Scientist: The target is the FAD assembly factor SdhE from Alphaproteobacteria.

Target sequence: MRAWHRGTKEMDLILGGFVDRHAETLADGELDALEALMEEPDQDLYRWVSGAEAVPARHRPMVERIARDFGLSPDH

Starting nanobody, numbered sequentially along the chain: QVKLEESGGGSVQTGGSLRLTCAASGRTSGLLGMGWFRQAPGKEREFVSGILRSGKGTGYADSVKGRFTISRDNAKNTVDLQMNSLKPEDTAIYYCAAARYVRGPFDPERVDYWGQGTQVTVSS

Predicted structure:
Amino acid sequence: MRAWHRGTKEMDLILGGFVDRHAETLADGELDALEALMEEPDQDLYRWVSGAEAVPARHRPMVERIARDFGLSPDH
Amino acid sequence: QVKLEESGGGSVQTGGSLRLTCAASGRTSGLLGMGWFRQAPGKEREFVSGILRSGKGTGYADSVKGRFTISRDNAKNTVDLQMNSLKPEDTAIYYCAAARYVRGPFDPERVDYWGQGTQVTVSS
């Protein structure tokens, strides 16, 4: 059921944009990580991508990649 | 560069069953979701069911919940829709759909690839 929750507009733009730019070049493991991330609630995803909350270790590599793609990391 | 080919359509009586298969070929590795839409005469195309790349996330339209089951075989690049307890209202052309990005029911505007469609006819 959670995989089919309607995403927020903000997360659709961030995740959809990332997928549009990168999905065809991601490795299978990266696609697995992206799908696992997309199972999480949108408010957690937004807080992680924006830097408002610490990212769980299991999601950190993919969240960091998405955040850098959108220019959201403060530490460039 | 993805081709989708549906099979398994046909005619059955009310209460019968059919199994649809969508075979995907080409560069399928970047598709995060596949699923089915249907279009009855005079109606808009509507979401029926979808499944994520891993096979773990599934969704169904309310009108088919409990009667239809979607499954996927990544080794064969196929997605199946088992349709049980069919009703005349299920009569439609069923289209396979695939998308790189999926959150919630497939948005038809975010579908990247469509199949040609297969007819399902359920008689009284």

Colleague: Every structure and outcome here comes from computational prediction, with nothing measured in an assay.

Scientist: How would binding shift if the binder took on G30S/R53Q/G104Y/P105R?

Colleague: It is predicted to weaken, and no reliable binding arrangement emerges. In the starting binder, R53 in CDR2 forms salt bridges with target D28 and D32, while G104 in CDR3 makes a backbone hydrogen bond with target H5. Glutamine lacks the charge, and tyrosine may crowd that backbone approach. Binder G30 and P105 only graze the target, but any of the four substitutions could contribute.

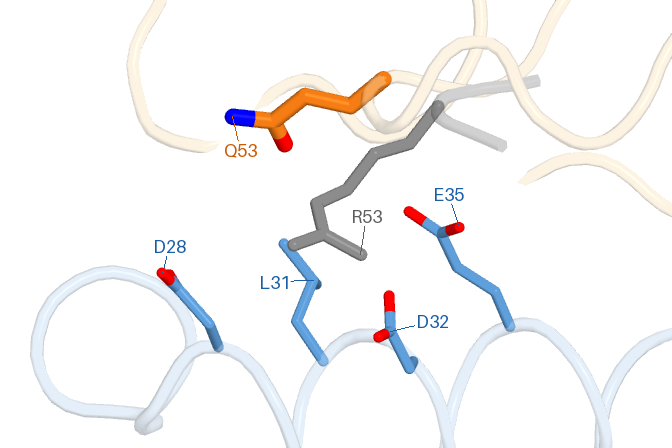
R53Q near target D28, L31, D32 and E35, with the old side chain gray, the new one orange and target residues blue. Here and below, any dashes link polar atoms that lie close in one sampled model; the discussion ignores those that don't recur across predictions.

Scientist: With Y101S alone, would the binder hold on more firmly?

Colleague: No, less firmly in the prediction, which yields no trustworthy pose. Y101 in the binder's CDR3 hydrogen-bonds to target D12 and lies against L15, G16, V19 and M38. Serine keeps a hydroxyl but is probably too short to cover that largely nonpolar patch.

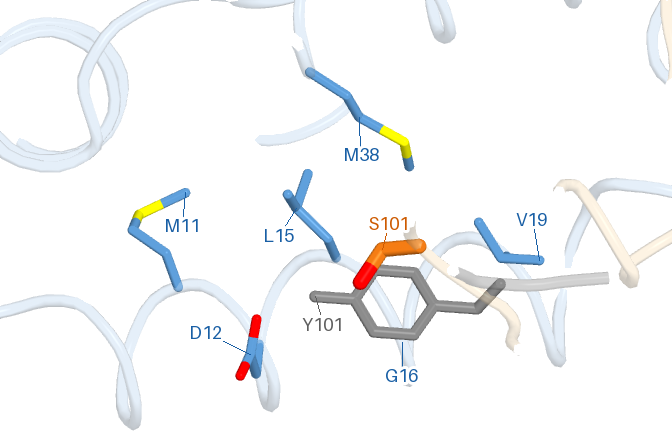
Y101S with target D12, L15, G16, V19 and M38.

Scientist: Imagine a version differing from the start only by Y101I. How would its affinity compare?

Colleague: Predicted affinity is lower, again without a dependable pose. Isoleucine is hydrophobic, but it lacks tyrosine's reach and cannot hydrogen-bond to target D12. With the rest of the binder as it stands, nonpolar character alone seems insufficient.

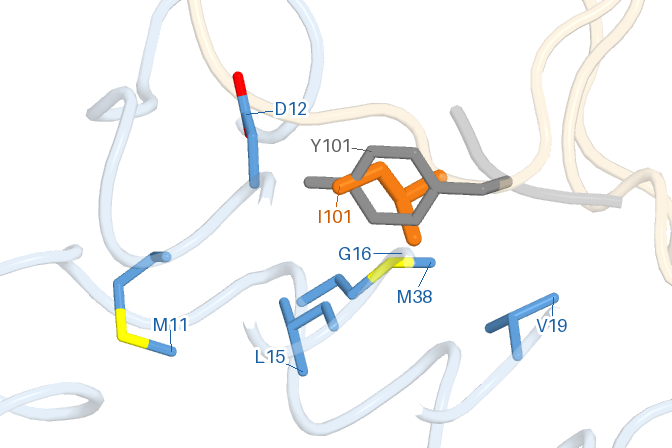
Y101I with target D12, L15, G16, V19 and M38.

Scientist: What would G57P/T58I/P108A do to binding?

Colleague: Predicted binding hardly changes, so the starting design remains the incumbent. The binder shifts, losing the backbone hydrogen bond from its CDR2 residue 58 to target W4 and the salt bridge from its R110 to target D20. None of the new residues touches the target consistently. The contacts don't explain why those losses cost so little.

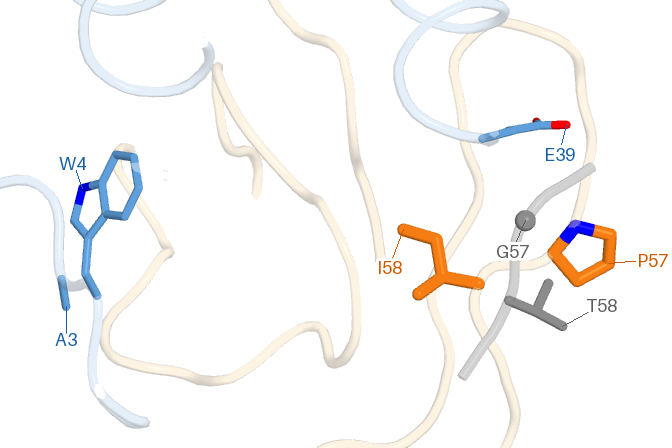
T58I and G57P with target A3, W4 and E39.

Scientist: Would G50L/G59P/R103G give a firmer hold?

Colleague: No, the modelled hold is weaker, with no convincing placement. Binder R103 in CDR3 pairs with target D42, rests on M38 and hydrogen-bonds to its backbone. Glycine offers no side chain for any of that. The two CDR2 glycines only brush target W4, though replacing them could also distort the binder.

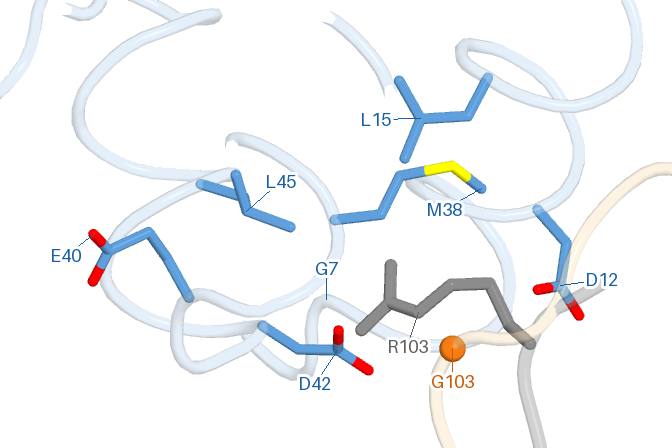
R103G with target M38, E40, D42 and neighboring residues.

Scientist: Picture the incumbent with R27T/R53L/T58G/V102P. Where does its affinity fall?

Colleague: Lower, by prediction, and the pose is unresolved. Leucine at binder position 53 might still pack against target L31, but it cannot pair with D28 or D32. Binder T58 and V102, both contacting target W4, change too, as does R27 at the interface's edge, so the cause is uncertain.

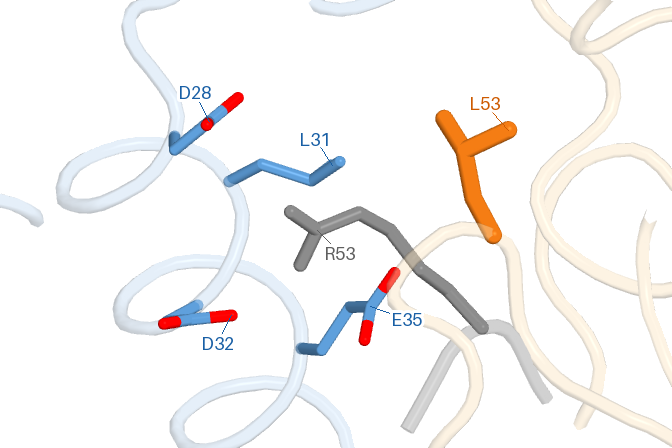
R53L with target D28, L31, D32 and E35.

Scientist: How would binding respond to L32F/Y101I/V102T?

Colleague: It is predicted to strengthen, and this becomes the incumbent. Binder L32 in CDR1 touched target L34 and M38; the larger phenylalanine also reaches V19, L31 and E35. Binder I101 keeps only target D12 and L15, and residue 102 leaves target W4 to skim M38 and E39. The pose shifts, giving binder R27, T28 and S29 contacts with target D20, E24 and A23, respectively, while binder R110 loses its salt bridge to D20.

Scientist: What does that say about Y101I, which was unfavorable alone?

Colleague: Its effect depends on its neighbors. Binder F32 plausibly takes over some of the nonpolar surface that Y101 covered, although this round doesn't separate the three substitutions.

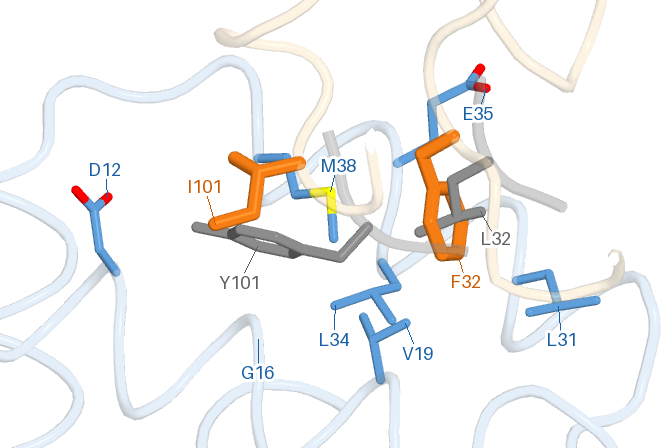
Y101I and L32F with target D12, V19, L31, L34, E35 and M38.

Scientist: With R27K/T28I/R103H added, would the binder grip more tightly?

Colleague: No, less tightly in the prediction. Binder K27 still rests on target E24 but lacks arginine's hydrogen bond to the D20 backbone, and binder residues 28 and 29 lose their backbone hydrogen bonds to E24. Binder H103 gains a hydrogen bond to the target's M38 backbone but forms no salt bridge with D42, as suits a shorter, mostly neutral side chain. Either set of losses could matter.

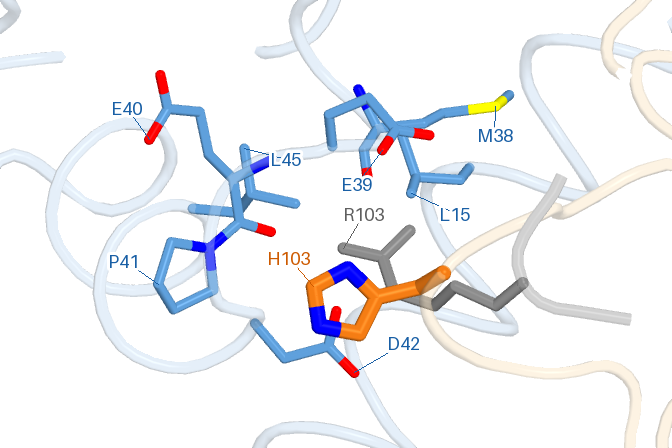
R103H with target M38, E39, E40 and D42.

Scientist: Imagine only R53Y separates a variant from the incumbent. How does affinity compare?

Colleague: Predicted affinity is much lower, and no credible pose remains. In the incumbent, binder R53 pairs with target D28, lies against L31 and makes a backbone hydrogen bond to E35. This single substitution suggests that a rigid, neutral ring is a poor replacement for a flexible positive side chain on this acidic helix.

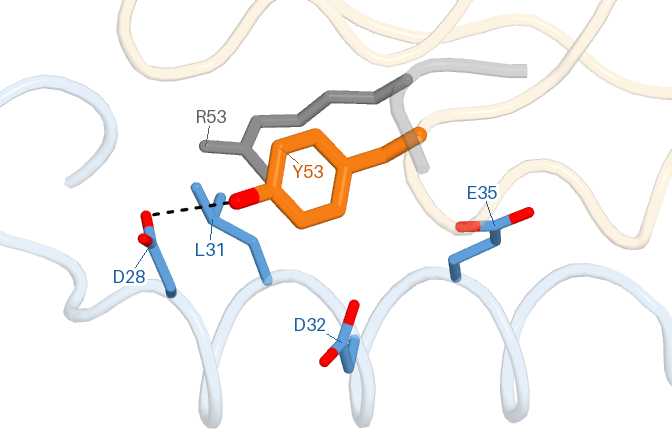
R53Y with target D28, L31, D32 and E35.

Scientist: How would binding shift with P105I?

Colleague: It is predicted to strengthen, so I105 is carried forward. Neither proline nor isoleucine at this CDR3 position makes steady contact with the target. Nearby, however, binder R100 now packs against target G16, and binder T102 against M38. Removing proline's backbone constraint may let the loop settle more closely.

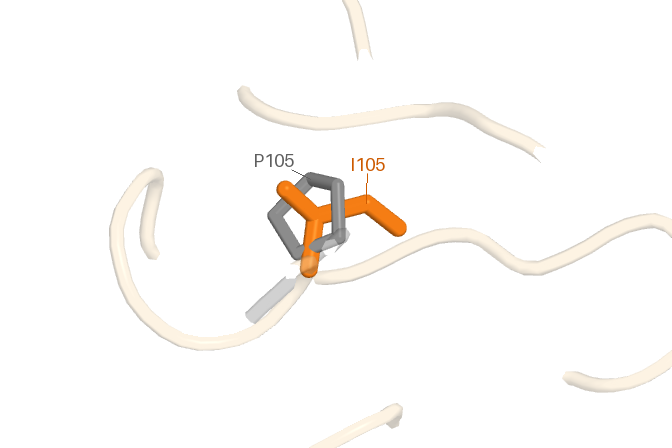
P105I, with no target residue close enough to be drawn.

Scientist: Would the binder hold more firmly with S29A/G57P/R103K?

Colleague: No, the predicted hold is far weaker. The pose shifts, and binder residue 29, which as serine hydrogen-bonded to target E24 and touched A23, comes away from the target. Binder T28 loses its bond to E24, while binder R27 trades target D20 for contacts around E24, L26 and D28. Binder R103 had salt bridges to target D12 and D42, whereas lysine merely rests against D42. Binder position 57 stays out of contact.

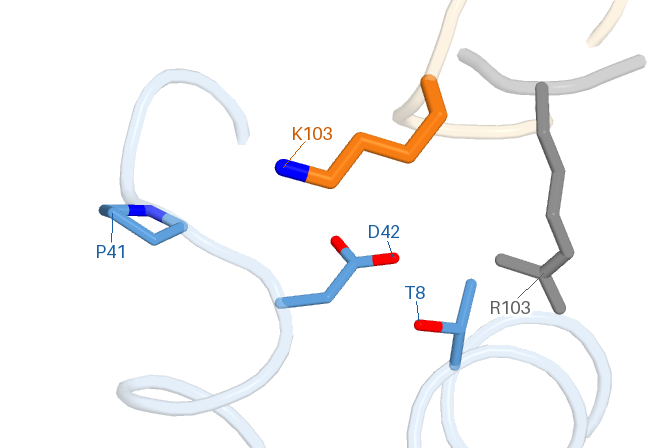
R103K with target T8, P41 and D42, the old binder laid onto the new pose.

Scientist: Now picture the incumbent with S29A/G57P/A99S/R103K. How does its affinity compare?

Colleague: Predicted affinity is higher, making this the new incumbent. Binder A29 keeps the packing on target A23 and E24 and the backbone hydrogen bond to E24. Binder K103 pairs with target D42 and hydrogen-bonds to the backbones of M38 and E40, and binder R110 also gains a salt bridge to D42.

Only A99S distinguishes this from the previous round, so it makes the difference in this combination. Yet binder S99, like P57, has no steady target contact. It may support CDR3's shape, but the contacts don't reveal how.

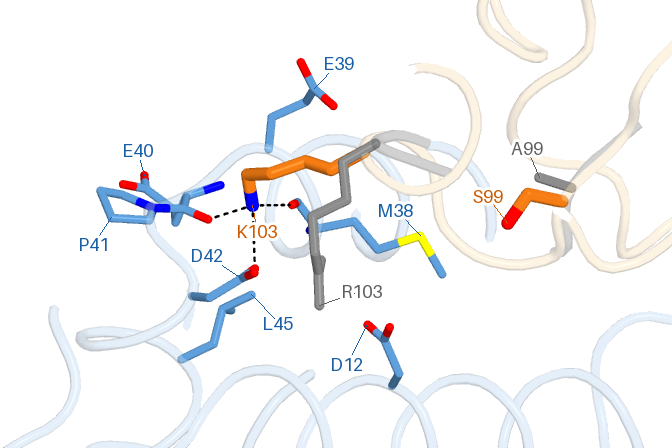
R103K and A99S with target D12, M38, E39, E40 and D42.

Scientist: What happens to binding with G30V/F32Y/L52V/R110W?

Colleague: It is predicted to weaken sharply. Binder W110 lies against target K9 and D12 but cannot replace arginine's salt bridges to D12 and D42, and the shorter binder V52 loses target E39. Binder Y32 keeps most of phenylalanine's packing and bonds to the target's L31 backbone, while binder V30 touches target V19. Although binder R27 gains salt bridges, T28 and A29 lose their backbone bonds to target E24, perhaps because CDR1 is crowded.

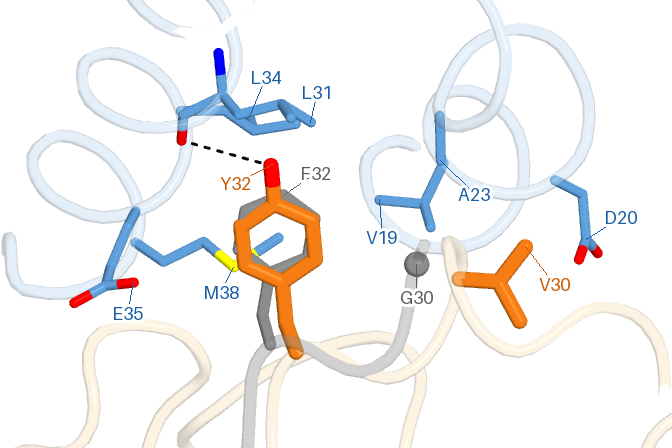
F32Y and G30V with target V19, A23, L31, L34, E35 and M38.

Scientist: Would R53M/T102V/R110K tighten the hold?

Colleague: No, the computed hold is much looser, with no reliable pose. Methionine lacks the charge that pairs binder R53 with target D32. Valine matches binder T102 in shape but lacks the hydroxyl to bond with target E39. Lysine keeps binder position 110 positive, though it may not span target D12 and D42 as arginine does. Their separate costs are unknown.

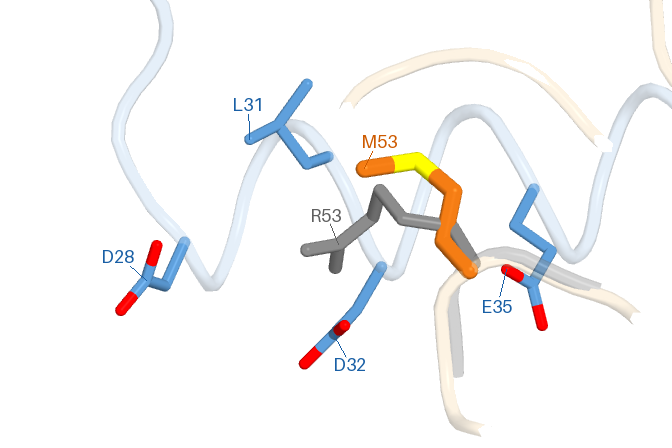
R53M with target D28, L31, D32 and E35, the variant laid onto the earlier design's pose.

Scientist: Imagine the incumbent with T28L/T102V/E109Y. How would affinity compare?

Colleague: It is predicted to be far lower, without a believable placement. Binder T28 bonds to target E24 through its backbone, and binder E109 has no steady contact, so their effects are hard to read. T102V again removes the hydroxyl facing target E39, which makes it a suspect, though it is never tested alone.

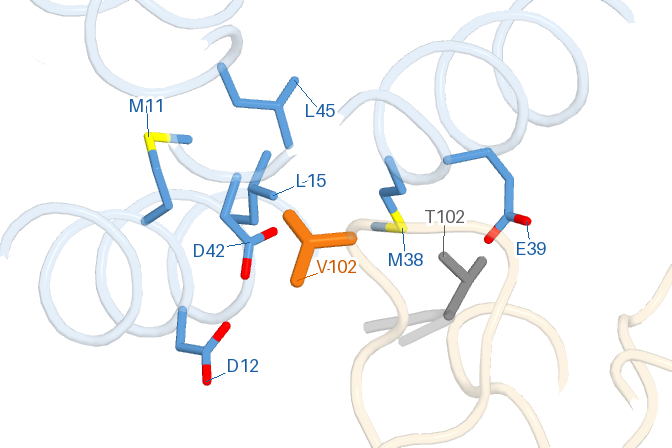
T102V with target M38, E39 and D42, the variant laid onto the earlier design's pose.

Scientist: How would binding shift under A29S/G30R/F32Y/T102I?

Colleague: A large weakening is predicted. Binder R30 gains a salt bridge to target D20, and binder R27 and K56 gain others, but binder residues 28 and 29 lose their backbone bonds to target E24. Binder Y32 gives up target V19, and binder I102 keeps M38 but loses the hydrogen bond to E39. Extra charge pairs apparently don't compensate for the poorer fit.

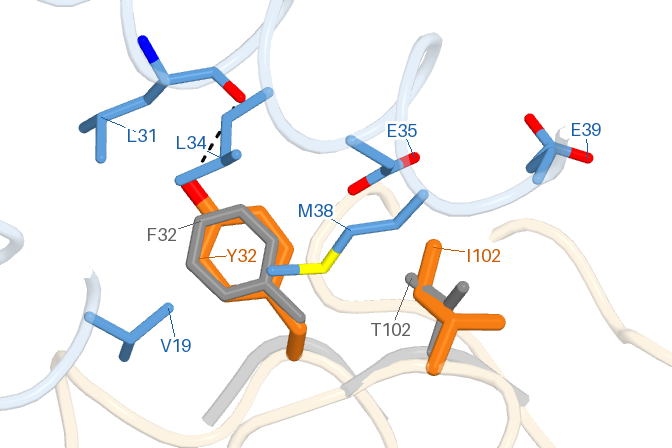
F32Y and T102I with target V19, L31, L34, E35, M38 and E39.

Scientist: With G30L/F32S/R100T/I101S, would the binder hold on more firmly?

Colleague: No, far less firmly by prediction, and no clear pose appears. The serines remove the bulk with which binder F32 and I101 cover the target's nonpolar patch, including L15, V19 and M38. Threonine cannot reproduce binder R100's salt bridge to target D20, and leucine may crowd binder position 30. Several likely supports go at once.

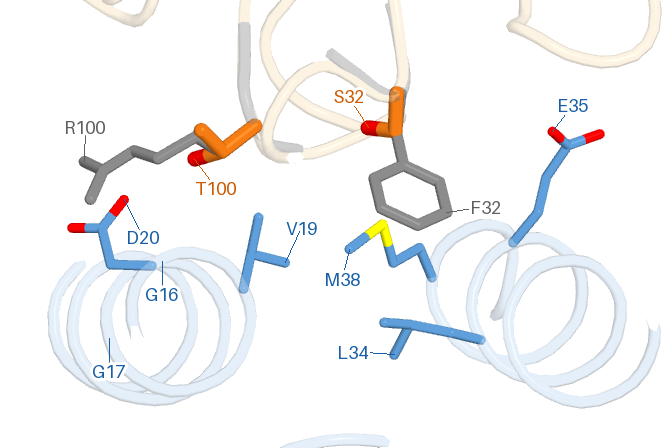
F32S and R100T with target G16, V19, D20, L34 and M38, the variant laid onto the earlier design's pose.

Scientist: Picture a variant with A29S/L52H/R53L. Where would its affinity lie?

Colleague: Far below the incumbent's in the prediction, with the pose uncertain. Binder L53 cannot pair with target D32, and histidine may fit poorly where binder L52 rests against target E35 and E39. Serine at binder position 29 sat well against target E24 in earlier incumbents, so the CDR2 substitutions seem the likelier cause.

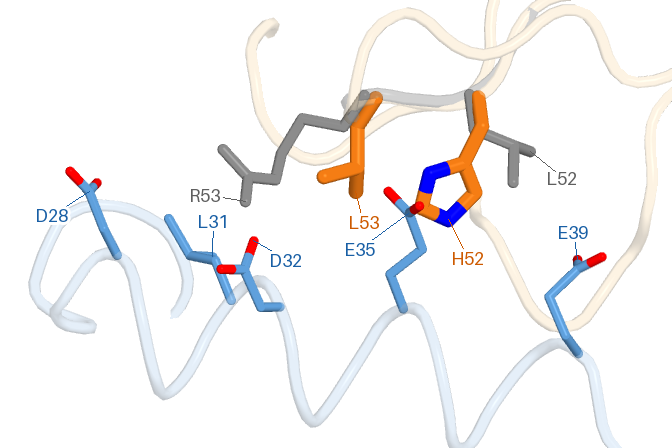
R53L and L52H with target D28, L31, D32, E35 and E39, the variant laid onto the earlier design's pose.

Scientist: Which design is best overall?

Colleague: The one from round twelve, carrying S29A/L32F/G57P/A99S/Y101I/V102T/R103K/P105I. Its predicted binding is far better than the start's, though confidence in the modelled interface is only moderate.

Final sequence: QVKLEESGGGSVQTGGSLRLTCAASGRTAGLFGMGWFRQAPGKEREFVSGILRSGKPTGYADSVKGRFTISRDNAKNTVDLQMNSLKPEDTAIYYCAASRITKGIFDPERVDYWGQGTQVTVSS

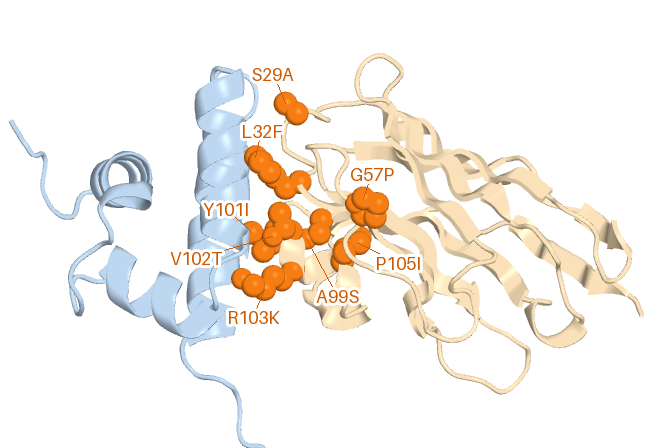
The final complex, with the target pale blue, the binder pale orange and side chains that differ from the start as orange spheres.

Scientist: What does this target want from a binder?

Colleague: The predictions favor a nonpolar center ringed by positive charge. Binder F32 and I101 cover target L15, V19, L31, L34 and M38. Around them, binder R53 meets target D28 or D32, R100 meets D20, K103 meets D42, and R110 meets both D12 and D42.

They also favor keeping hydrogen bonds from binder R27 to the target's D20 backbone, T28 and A29 to target E24, S54 to target E35, and T102 to target E39, with binder L52 packed alongside. Binder S99 and I105 appear to help indirectly.

They disfavor neutral replacements for binder R53 and stripping bulk from the center. Larger residues at binder position 30, tyrosine at 32 and loss of the hydroxyl at 102 also look risky, though that evidence comes only from combined substitutions.